The target is a DUF4314 domain-containing protein from Bacillota.

Target sequence: MLYHKDFVERMRNQYPPGTRVEVVSLCNEEEHLKPGMKGTVVGVDDQPALLVNWDNGSSLSLLIGKDHFRVVPQQEESGMTMN

Starting binder: SLPGVHVAMRRMPDGSIRLSIIDRNRPDDAAFVTDDPNAPIRLYRDEPGMYSLYVEPDPGLSPAEFTRRVAERLREAGLDDAAEEFLRVVRRRQ

Modelled complex:
């Protein structure tokens, strides 16, 4: 059993700034954030919530432990945006 | 928006509104914590540069009043850049 602060610290280590994520599903209604949307992690707070700069400009957070999301591998991102 | 500033708003499952705030441009965090759990708008410092603001559910609170009160509370705490970013976030949802 982890104390809450230890869980938050673990989440910050697992999702460092720059991590790419994709929404899978949200635990409650949100008009501006839908499955399949991608964004870049800016941080994790004490809730814990995952703070994300969404590619569509949305500023919604993800609720860790309640919302479902996946980390997008760098290989997928690099393959899509070849210079 | 300003580098190092991020404001995210989320309606929580219990109906409250929570703001998650990053402001990496502040060198001094004195006096940003609210200890009154009964205040309808509460601001906490999670860590230096990271803040949480909660607004209790209030069906009578208009969007304009919500916006004004949150921006005011942020400015009172010295989080002027976060207040500006919050206003930008709100305008995008309108």
């Amino acid at each position: 059993m982890l104390y809450h602060k230890d869980f938050v610290e673990r989440m910050r280590n697992q999702y460092p700034p720059g991590t790419r994520v994709e929404v899978v599903s949200l635990c409650n209604e949100e008009e501006h954030l839908k499955p399949g949307m991608k964004g870049t992690v800016v941080g994790v707070d004490d809730q814990p919530a995952l703070l994300v700069n969404w590619d569509n400009g949305s500023s919604l957070s993800l609720l860790i432990g309640k919302d479902h999301f996946r980390v997008v591998p760098q290989q997928e991102e690099s393959g899509m945006t070849m210079n | 928006s300003l580098p190092g500033v991020h404001v995210a708003m989320r309606r929580m499952p219990d109906g409250s509104i929570r703001l998650s705030i990053i402001d990496r441009n502040r060198p001094d965090d004195a006096a940003f914590v609210t200890d009154d759990p009964n205040a309808p708008i509460r601001l906490y410092r999670d860590e230096p540069g990271m803040y949480s603001l909660y607004v209790e559910p209030d069906p009578g609170l208009s969007p304009a009043e919500f916006t004004r009160r949150v921006a005011e509370r942020l400015r009172e705490a010295g989080l002027d850049d976060a207040a500006e970013e919050f206003l930008r976030v709100v305008r995008r949802r309108q």

All structures and binding effects described here are computed, not measured.

Q: Binder Arg93, in the second helix, forms a salt bridge with target Glu30 and touches His32. What does R93D do?

A: Predicted affinity falls. Asp93 still reaches His32, but the salt bridge is gone, and an acid probably suits Glu30 poorly. The starting design remains the parent sequence.

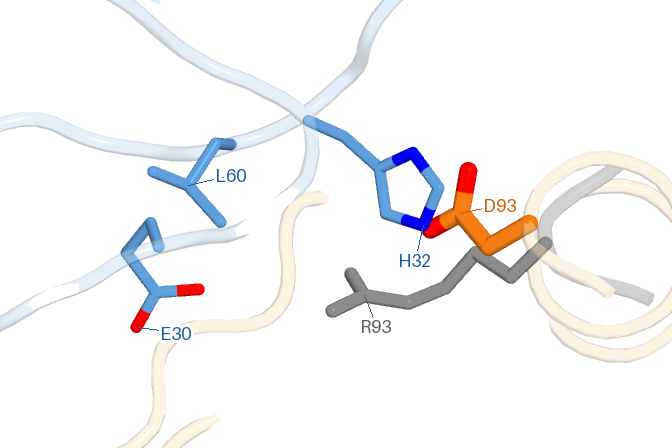
R93D near target Glu30, His32 and Leu60, with the old side chain gray, the new one orange and target residues blue. Only one of the repeated predictions is pictured each time, with dashes for its possible hydrogen bonds; the text goes by what most predictions agree on, which may be fewer bonds.

Q: Binder Tyr44, on the third strand, has no steady target contact. What about Y44R?

A: This candidate outperforms in silico and becomes the parent sequence. Arg44 forms a salt bridge with target Asp46, the likely source of the gain.

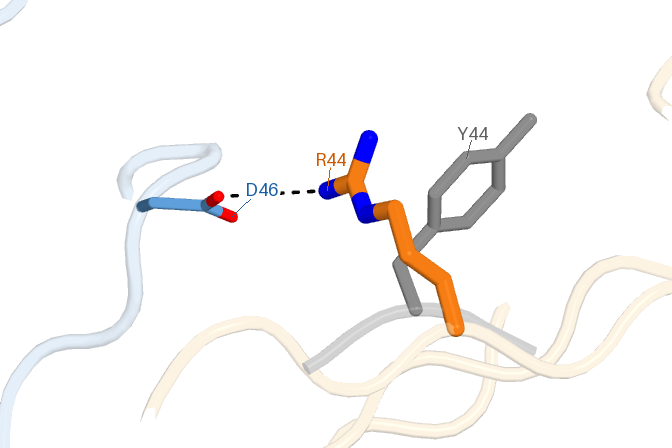
Y44R beside target Asp46.

Q: Binder Ala8, on the first strand, touches target Leu60 and Ser61, while Arg44 pairs with target Asp46 and Ser52 grazes it. How does A8I+R44Y+S52R fare?

A: It is predicted to bind far more weakly and is dropped. Ile8 adds contacts with target Val42, Leu51 and Ser59, but neither Tyr44 nor Arg52 engages the target. The lost salt bridge probably contributes.

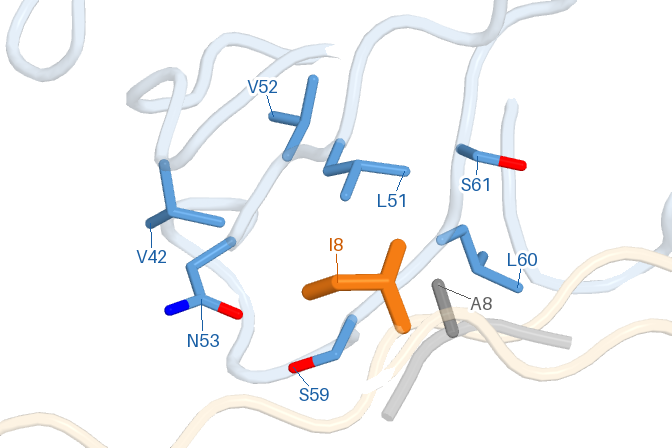
A8I among target Val42, Leu51, Ser59, Leu60 and Ser61.

Q: Binder Pro13, in a loop, brushes target Cys27, Asn28 and Leu63. What follows from P13K?

A: It underperforms in silico and is not kept. Lys13 hydrogen-bonds to the Cys27 backbone and rests against Asn28, so the contacts do not explain the decline.

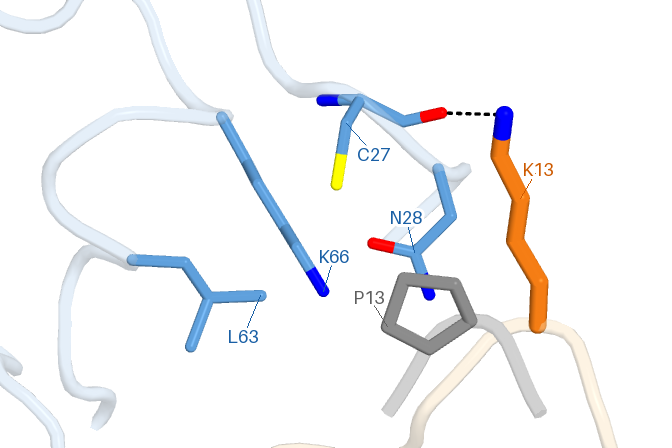
P13K near target Cys27 and Asn28.

Q: Binder His6 touches target Val42 and Leu51 and hydrogen-bonds to Asn53. Binder Ser20, on the second strand, bonds to target Asp45 and touches Leu51, while Pro13 makes only light contact. What about H6T+P13E+S20R?

A: Predicted affinity falls steeply, and the parent sequence stays. The binder cannot be placed reliably. Arginine may be too large for the site Ser20 occupies, though no substitution is isolated.

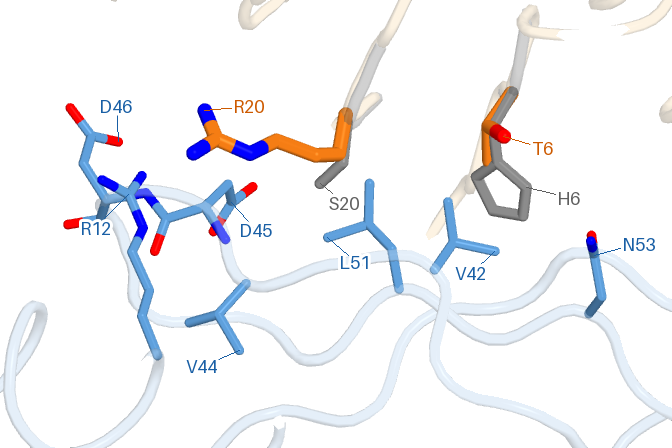
S20R and H6T overlaid on the earlier pose, near target Val42, Asp45, Leu51 and Asn53.

Q: The backbone of binder Arg11 bonds to target Asn28 and Glu30. Binder Arg18 pairs with target Asp45 and touches Gln47, and Arg44 pairs with Asp46. What does R11N+R18F+R44Y do?

A: It is predicted to destabilize the complex severely and is discarded. No dependable binding arrangement emerges, plausibly because both arginines facing the target's adjacent aspartates are gone.

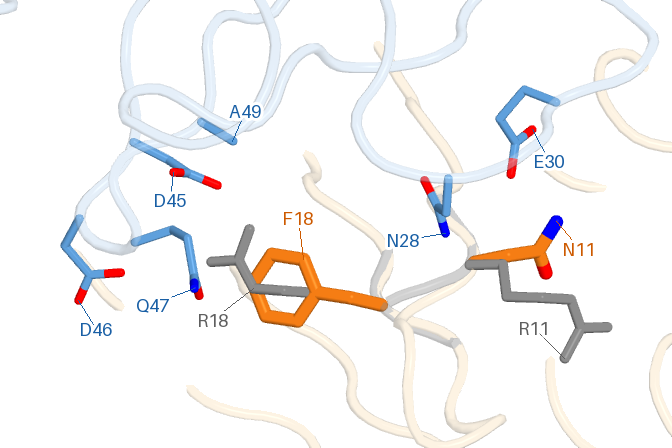
R11N and R18F overlaid on the earlier pose, near target Asn28, Glu30, Asp45 and Gln47.

Q: Binder His6 and Ile22 both contact target Leu51, and Arg18 pairs with Asp45. How does H6R+R18Y+I22R fare?

A: It underperforms badly in silico and is set aside. Its position on the target is uncertain. Two new charges by a hydrophobic patch, together with a lost salt bridge, may be responsible.

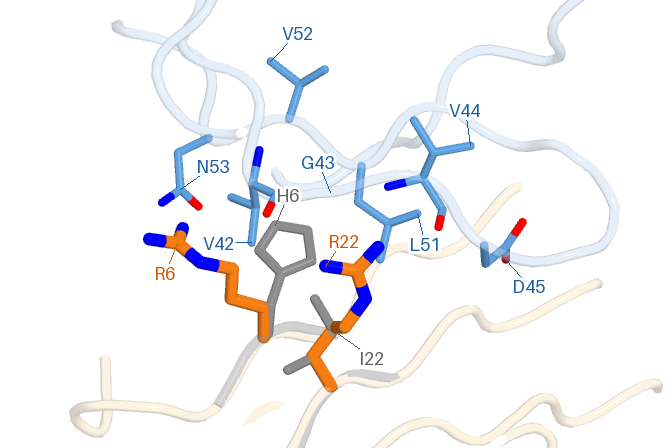
H6R and I22R overlaid on the earlier pose, near target Val42, Leu51 and Asn53.

Q: Binder Met50, on the fourth strand, lies against target Asp45, Arg92 bonds to the target's Gly57 backbone, and Pro13 brushes the Cys27 loop. What about P13L+M50E+R92L?

A: Predicted affinity falls, so the parent sequence stands. Leu13 contacts target Cys27, Asn28 and Lys66, but Glu50 and Leu92 only graze the target. An added acid near Asp45 may be unfavorable.

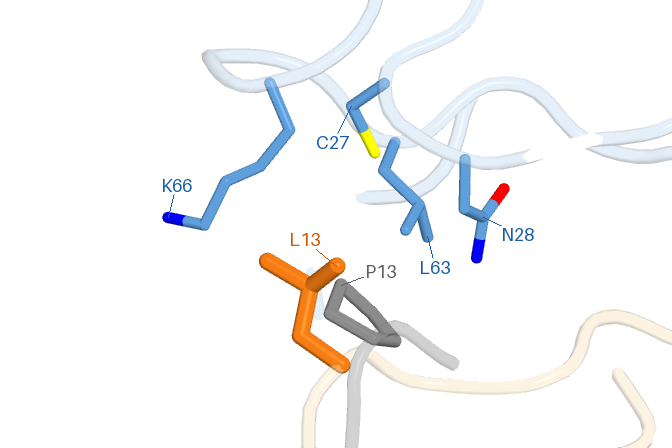
P13L near target Cys27, Asn28 and Lys66.

Q: Binder Ala8 touches target Leu60 and Ser61, and Ile22 touches Leu51. The binder's Asp46 sits against the target's own Asp46. What does A8L+I22L+D46N do?

A: It is predicted to bind more tightly and becomes the parent sequence. Leu8 additionally reaches target Leu51, Val52 and Ser59, Leu22 contacts Val42, and Asn46 hydrogen-bonds to target Asp46. Fuller packing and relieved charge repulsion could both help, even though binder Arg18 loses its salt bridge and His6 its hydrogen bond.

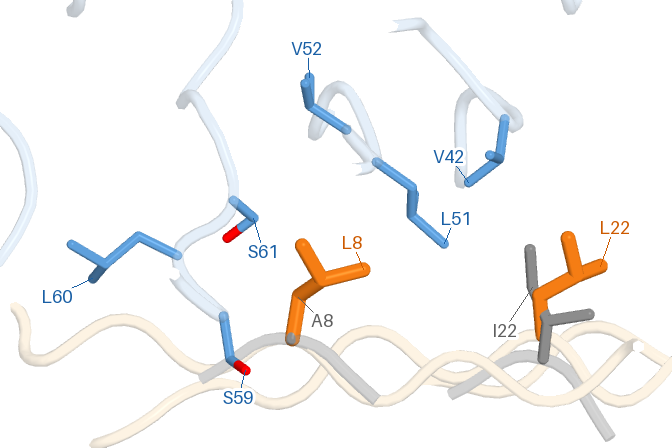
A8L and I22L among target Val42, Leu51, Val52, Ser59, Leu60 and Ser61.

Q: Binder Ser20 now bonds to target Asp45 and Gln47, while Arg92 and Arg93 bond to Ser59. What follows from S20N+R92Q+R93H?

A: The candidate is predicted to bind more weakly and is dropped. Asn20 trades target Gln47 for Ser61, and neither Gln92 nor His93 bonds to Ser59. Hydrogen bonds from binder Leu19, Asn46 and Ser52 also disappear, suggesting a looser polar network.

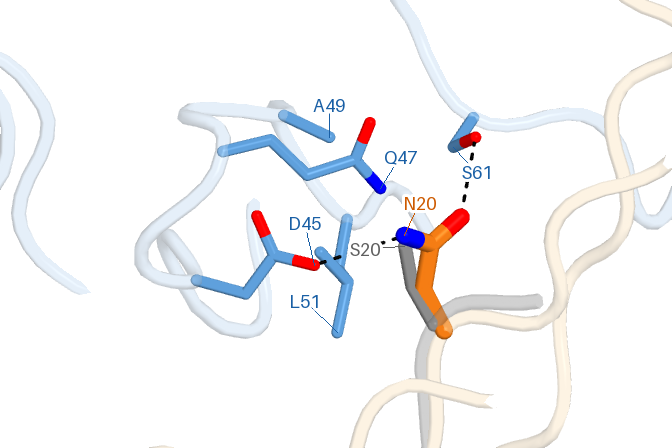
S20N near target Asp45, Gln47, Leu51 and Ser61.

Q: Binder Arg10 forms salt bridges with target Glu30 and Asp67, bonds to Asn28 and the Ser61 backbone, and touches Leu60 and Leu63. Binder Arg11 bonds to target Asn28 through its backbone, and Ser52 to Asp46. What about R10W+R11Y+S52Q?

A: Predicted affinity drops sharply, and the parent sequence stays. The modelled placement is unreliable. Tryptophan cannot pair with the two acids, a likely cause.

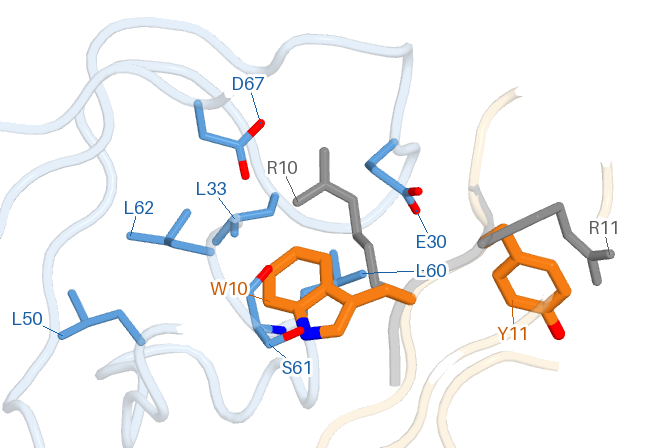
R10W and R11Y overlaid on the earlier pose, near target Glu30, Leu60, Ser61 and Asp67.

Q: Binder Arg10 holds those acids, Ser20 bonds to target Asp45 and Gln47, and Val89 touches Ser59. How does R10D+S20N+V89L fare?

A: It is predicted to destabilize the complex greatly and is discarded. No trustworthy pose results. Asp10 would bring negative charge toward target Glu30 and Asp67, which probably repel it.

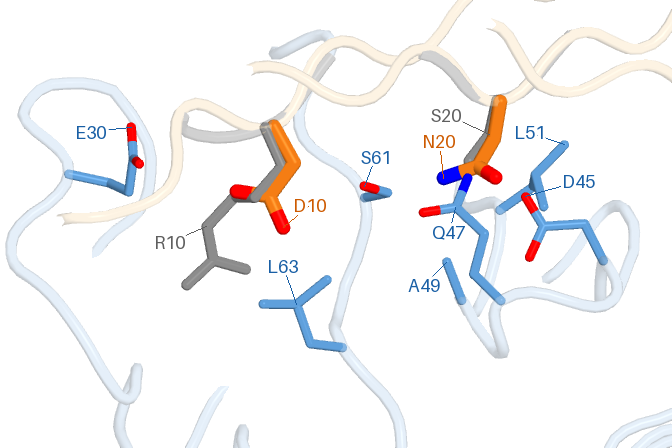
R10D and S20N overlaid on the earlier pose, near target Glu30, Asp45, Gln47 and Ser61.

Q: Binder Pro63, in the first helix, makes no lasting target contact. What does P63A do?

A: Predicted affinity is essentially unchanged, and the parent sequence stays. Ala63 also lies away from the interface.

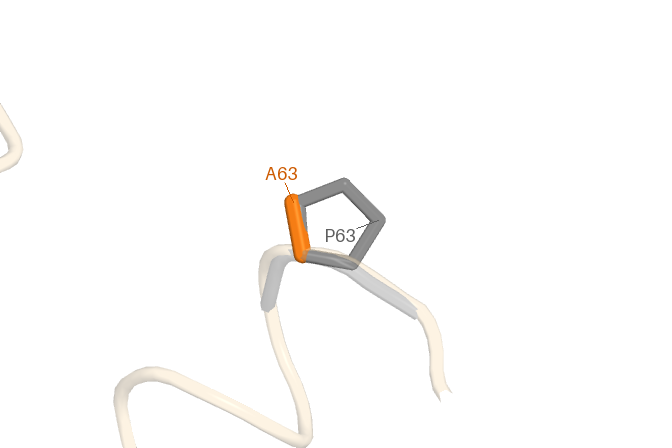
P63A, with no target residue close enough to draw.

Q: Binder Arg10 pairs with target Glu30 and Asp67, loop residue Arg24 bonds to the target's Val42 backbone, and Asn46 bonds to Asp46. What about R10H+R24Y+N46E?

A: It underperforms heavily in silico and is not kept. The binder finds no convincing placement. Histidine is shorter than arginine and mostly neutral, and Glu46 would restore an acid facing target Asp46, so either could hurt.

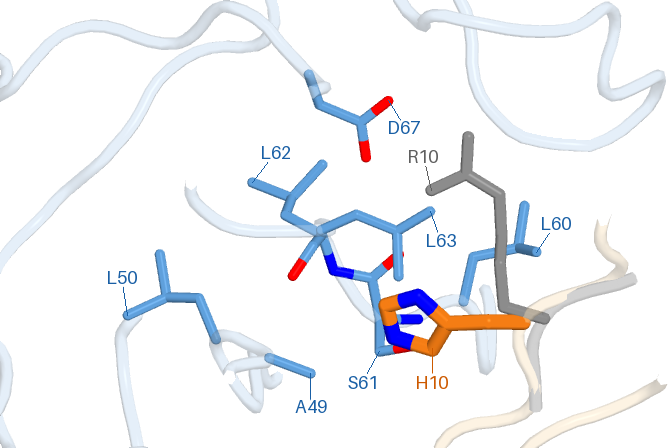
R10H overlaid on the earlier pose, near target Leu60, Ser61, Leu63 and Asp67.

Q: Binder His6 now touches target Val42, Pro13 touches Asn28, and Arg92 bonds to Ser59. What follows from H6Y+P13K+R92S?

A: Predicted affinity rises, giving a new parent sequence. Tyr6 lies against target Val42 and Asn53, Lys13 bonds to the Cys27 backbone, and Ser92 leaves the interface. Since P13K alone underperformed in silico earlier, the larger ring of Tyr6 is a plausible contributor, but it is not tested separately.

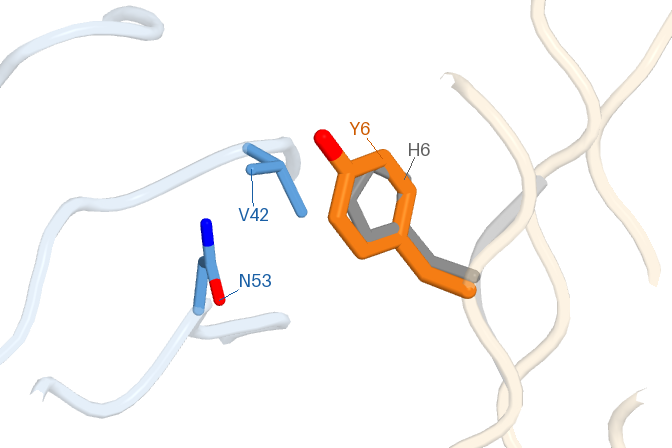
H6Y beside target Val42 and Asn53.

Q: Binder Phe86, in the second helix, has no steady target contact. How does F86Y fare?

A: It performs about equally in silico and is not adopted. The added hydroxyl finds no target partner.

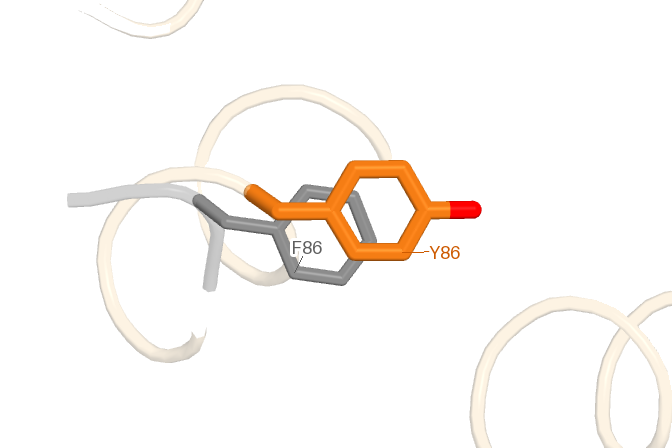
F86Y, with no target residue within drawing range.

Q: Binder Tyr6 touches target Val42 and Asn53, Leu8 contacts Leu51 and Ser59 through Ser61, and Glu47 pairs with Arg12. What does Y6K+L8A+E47A do?

A: It is predicted to bind much more weakly and is dropped. Lys6 bonds to target Asn53 and the Val52 backbone, but Ala8 keeps only Ser61 and Ala47 loses the salt bridge. The new hydrogen bonds apparently cannot replace the lost packing and charge pairing.

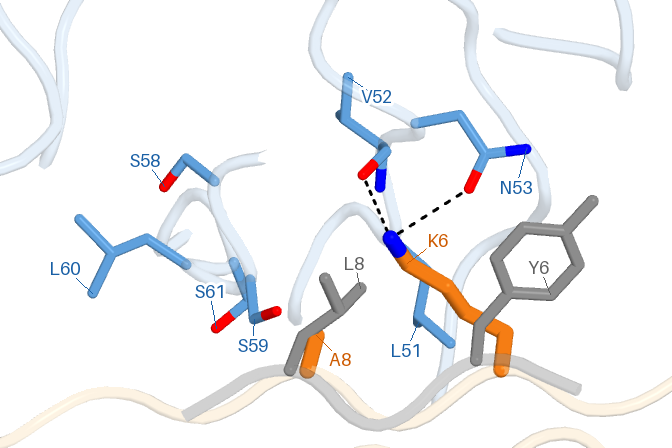
L8A and Y6K near target Leu51, Val52, Asn53 and Ser61.

Q: Binder Asp80, also in the second helix, does not engage the target. What about D80P?

A: Predicted affinity holds about level, and the parent sequence stays. Pro80 likewise makes no steady target contact.

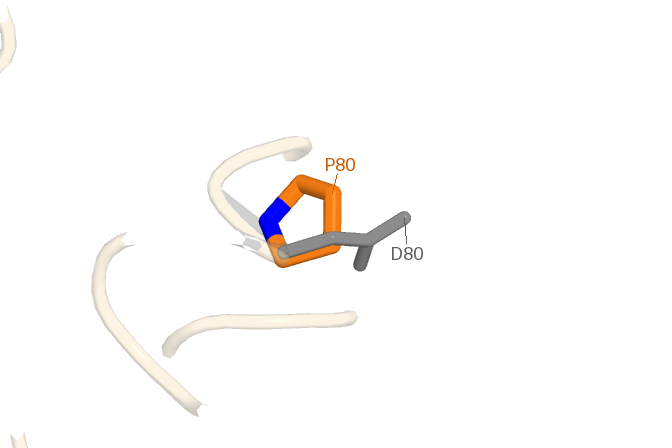
D80P, with no target residue near enough to show.

The best design carries H6Y+A8L+P13K+I22L+Y44R+D46N+R92S. It far outperforms the start in silico, and its interface is predicted with confidence.

Final binder: SLPGVYVLMRRMKDGSIRLSILDRNRPDDAAFVTDDPNAPIRLRRNEPGMYSLYVEPDPGLSPAEFTRRVAERLREAGLDDAAEEFLRVVRSRQ

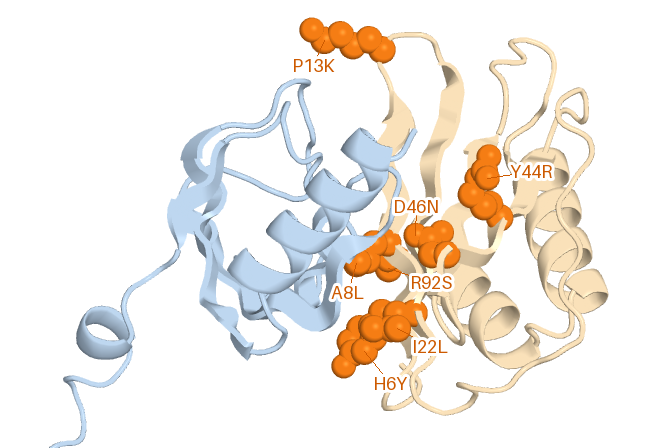
The final complex, with the target pale blue, the binder pale orange and the changed side chains as orange spheres.

The predictions favor a binder whose first strand pairs with the target's Ser59 backbone through Met9 and presents Arg10 to Glu30 and Asp67. Every candidate replacing that arginine fares far worse, though always with other substitutions present. The target surface around Val42, Leu51 and Leu60 appears to suit an aromatic ring at binder position 6 and leucines at 8 and 22.

Around target Asp45, Asp46 and Gln47, the predictions favor small, polar Ser20, neutral Asn46 and positive Arg44. Y44R is the only gain traced to one substitution, although its salt bridge is not evident in the final model. Binder Glu47 supplies the acid for target Arg12, and Arg93 is worth retaining.

The predictions disfavor acids facing the target's acidic patches, added charges at binder positions 6 and 22, and larger side chains at 20, though most of this evidence comes from combined substitutions. The substitutions tried away from the interface, at 63, 80 and 86, make little predicted difference.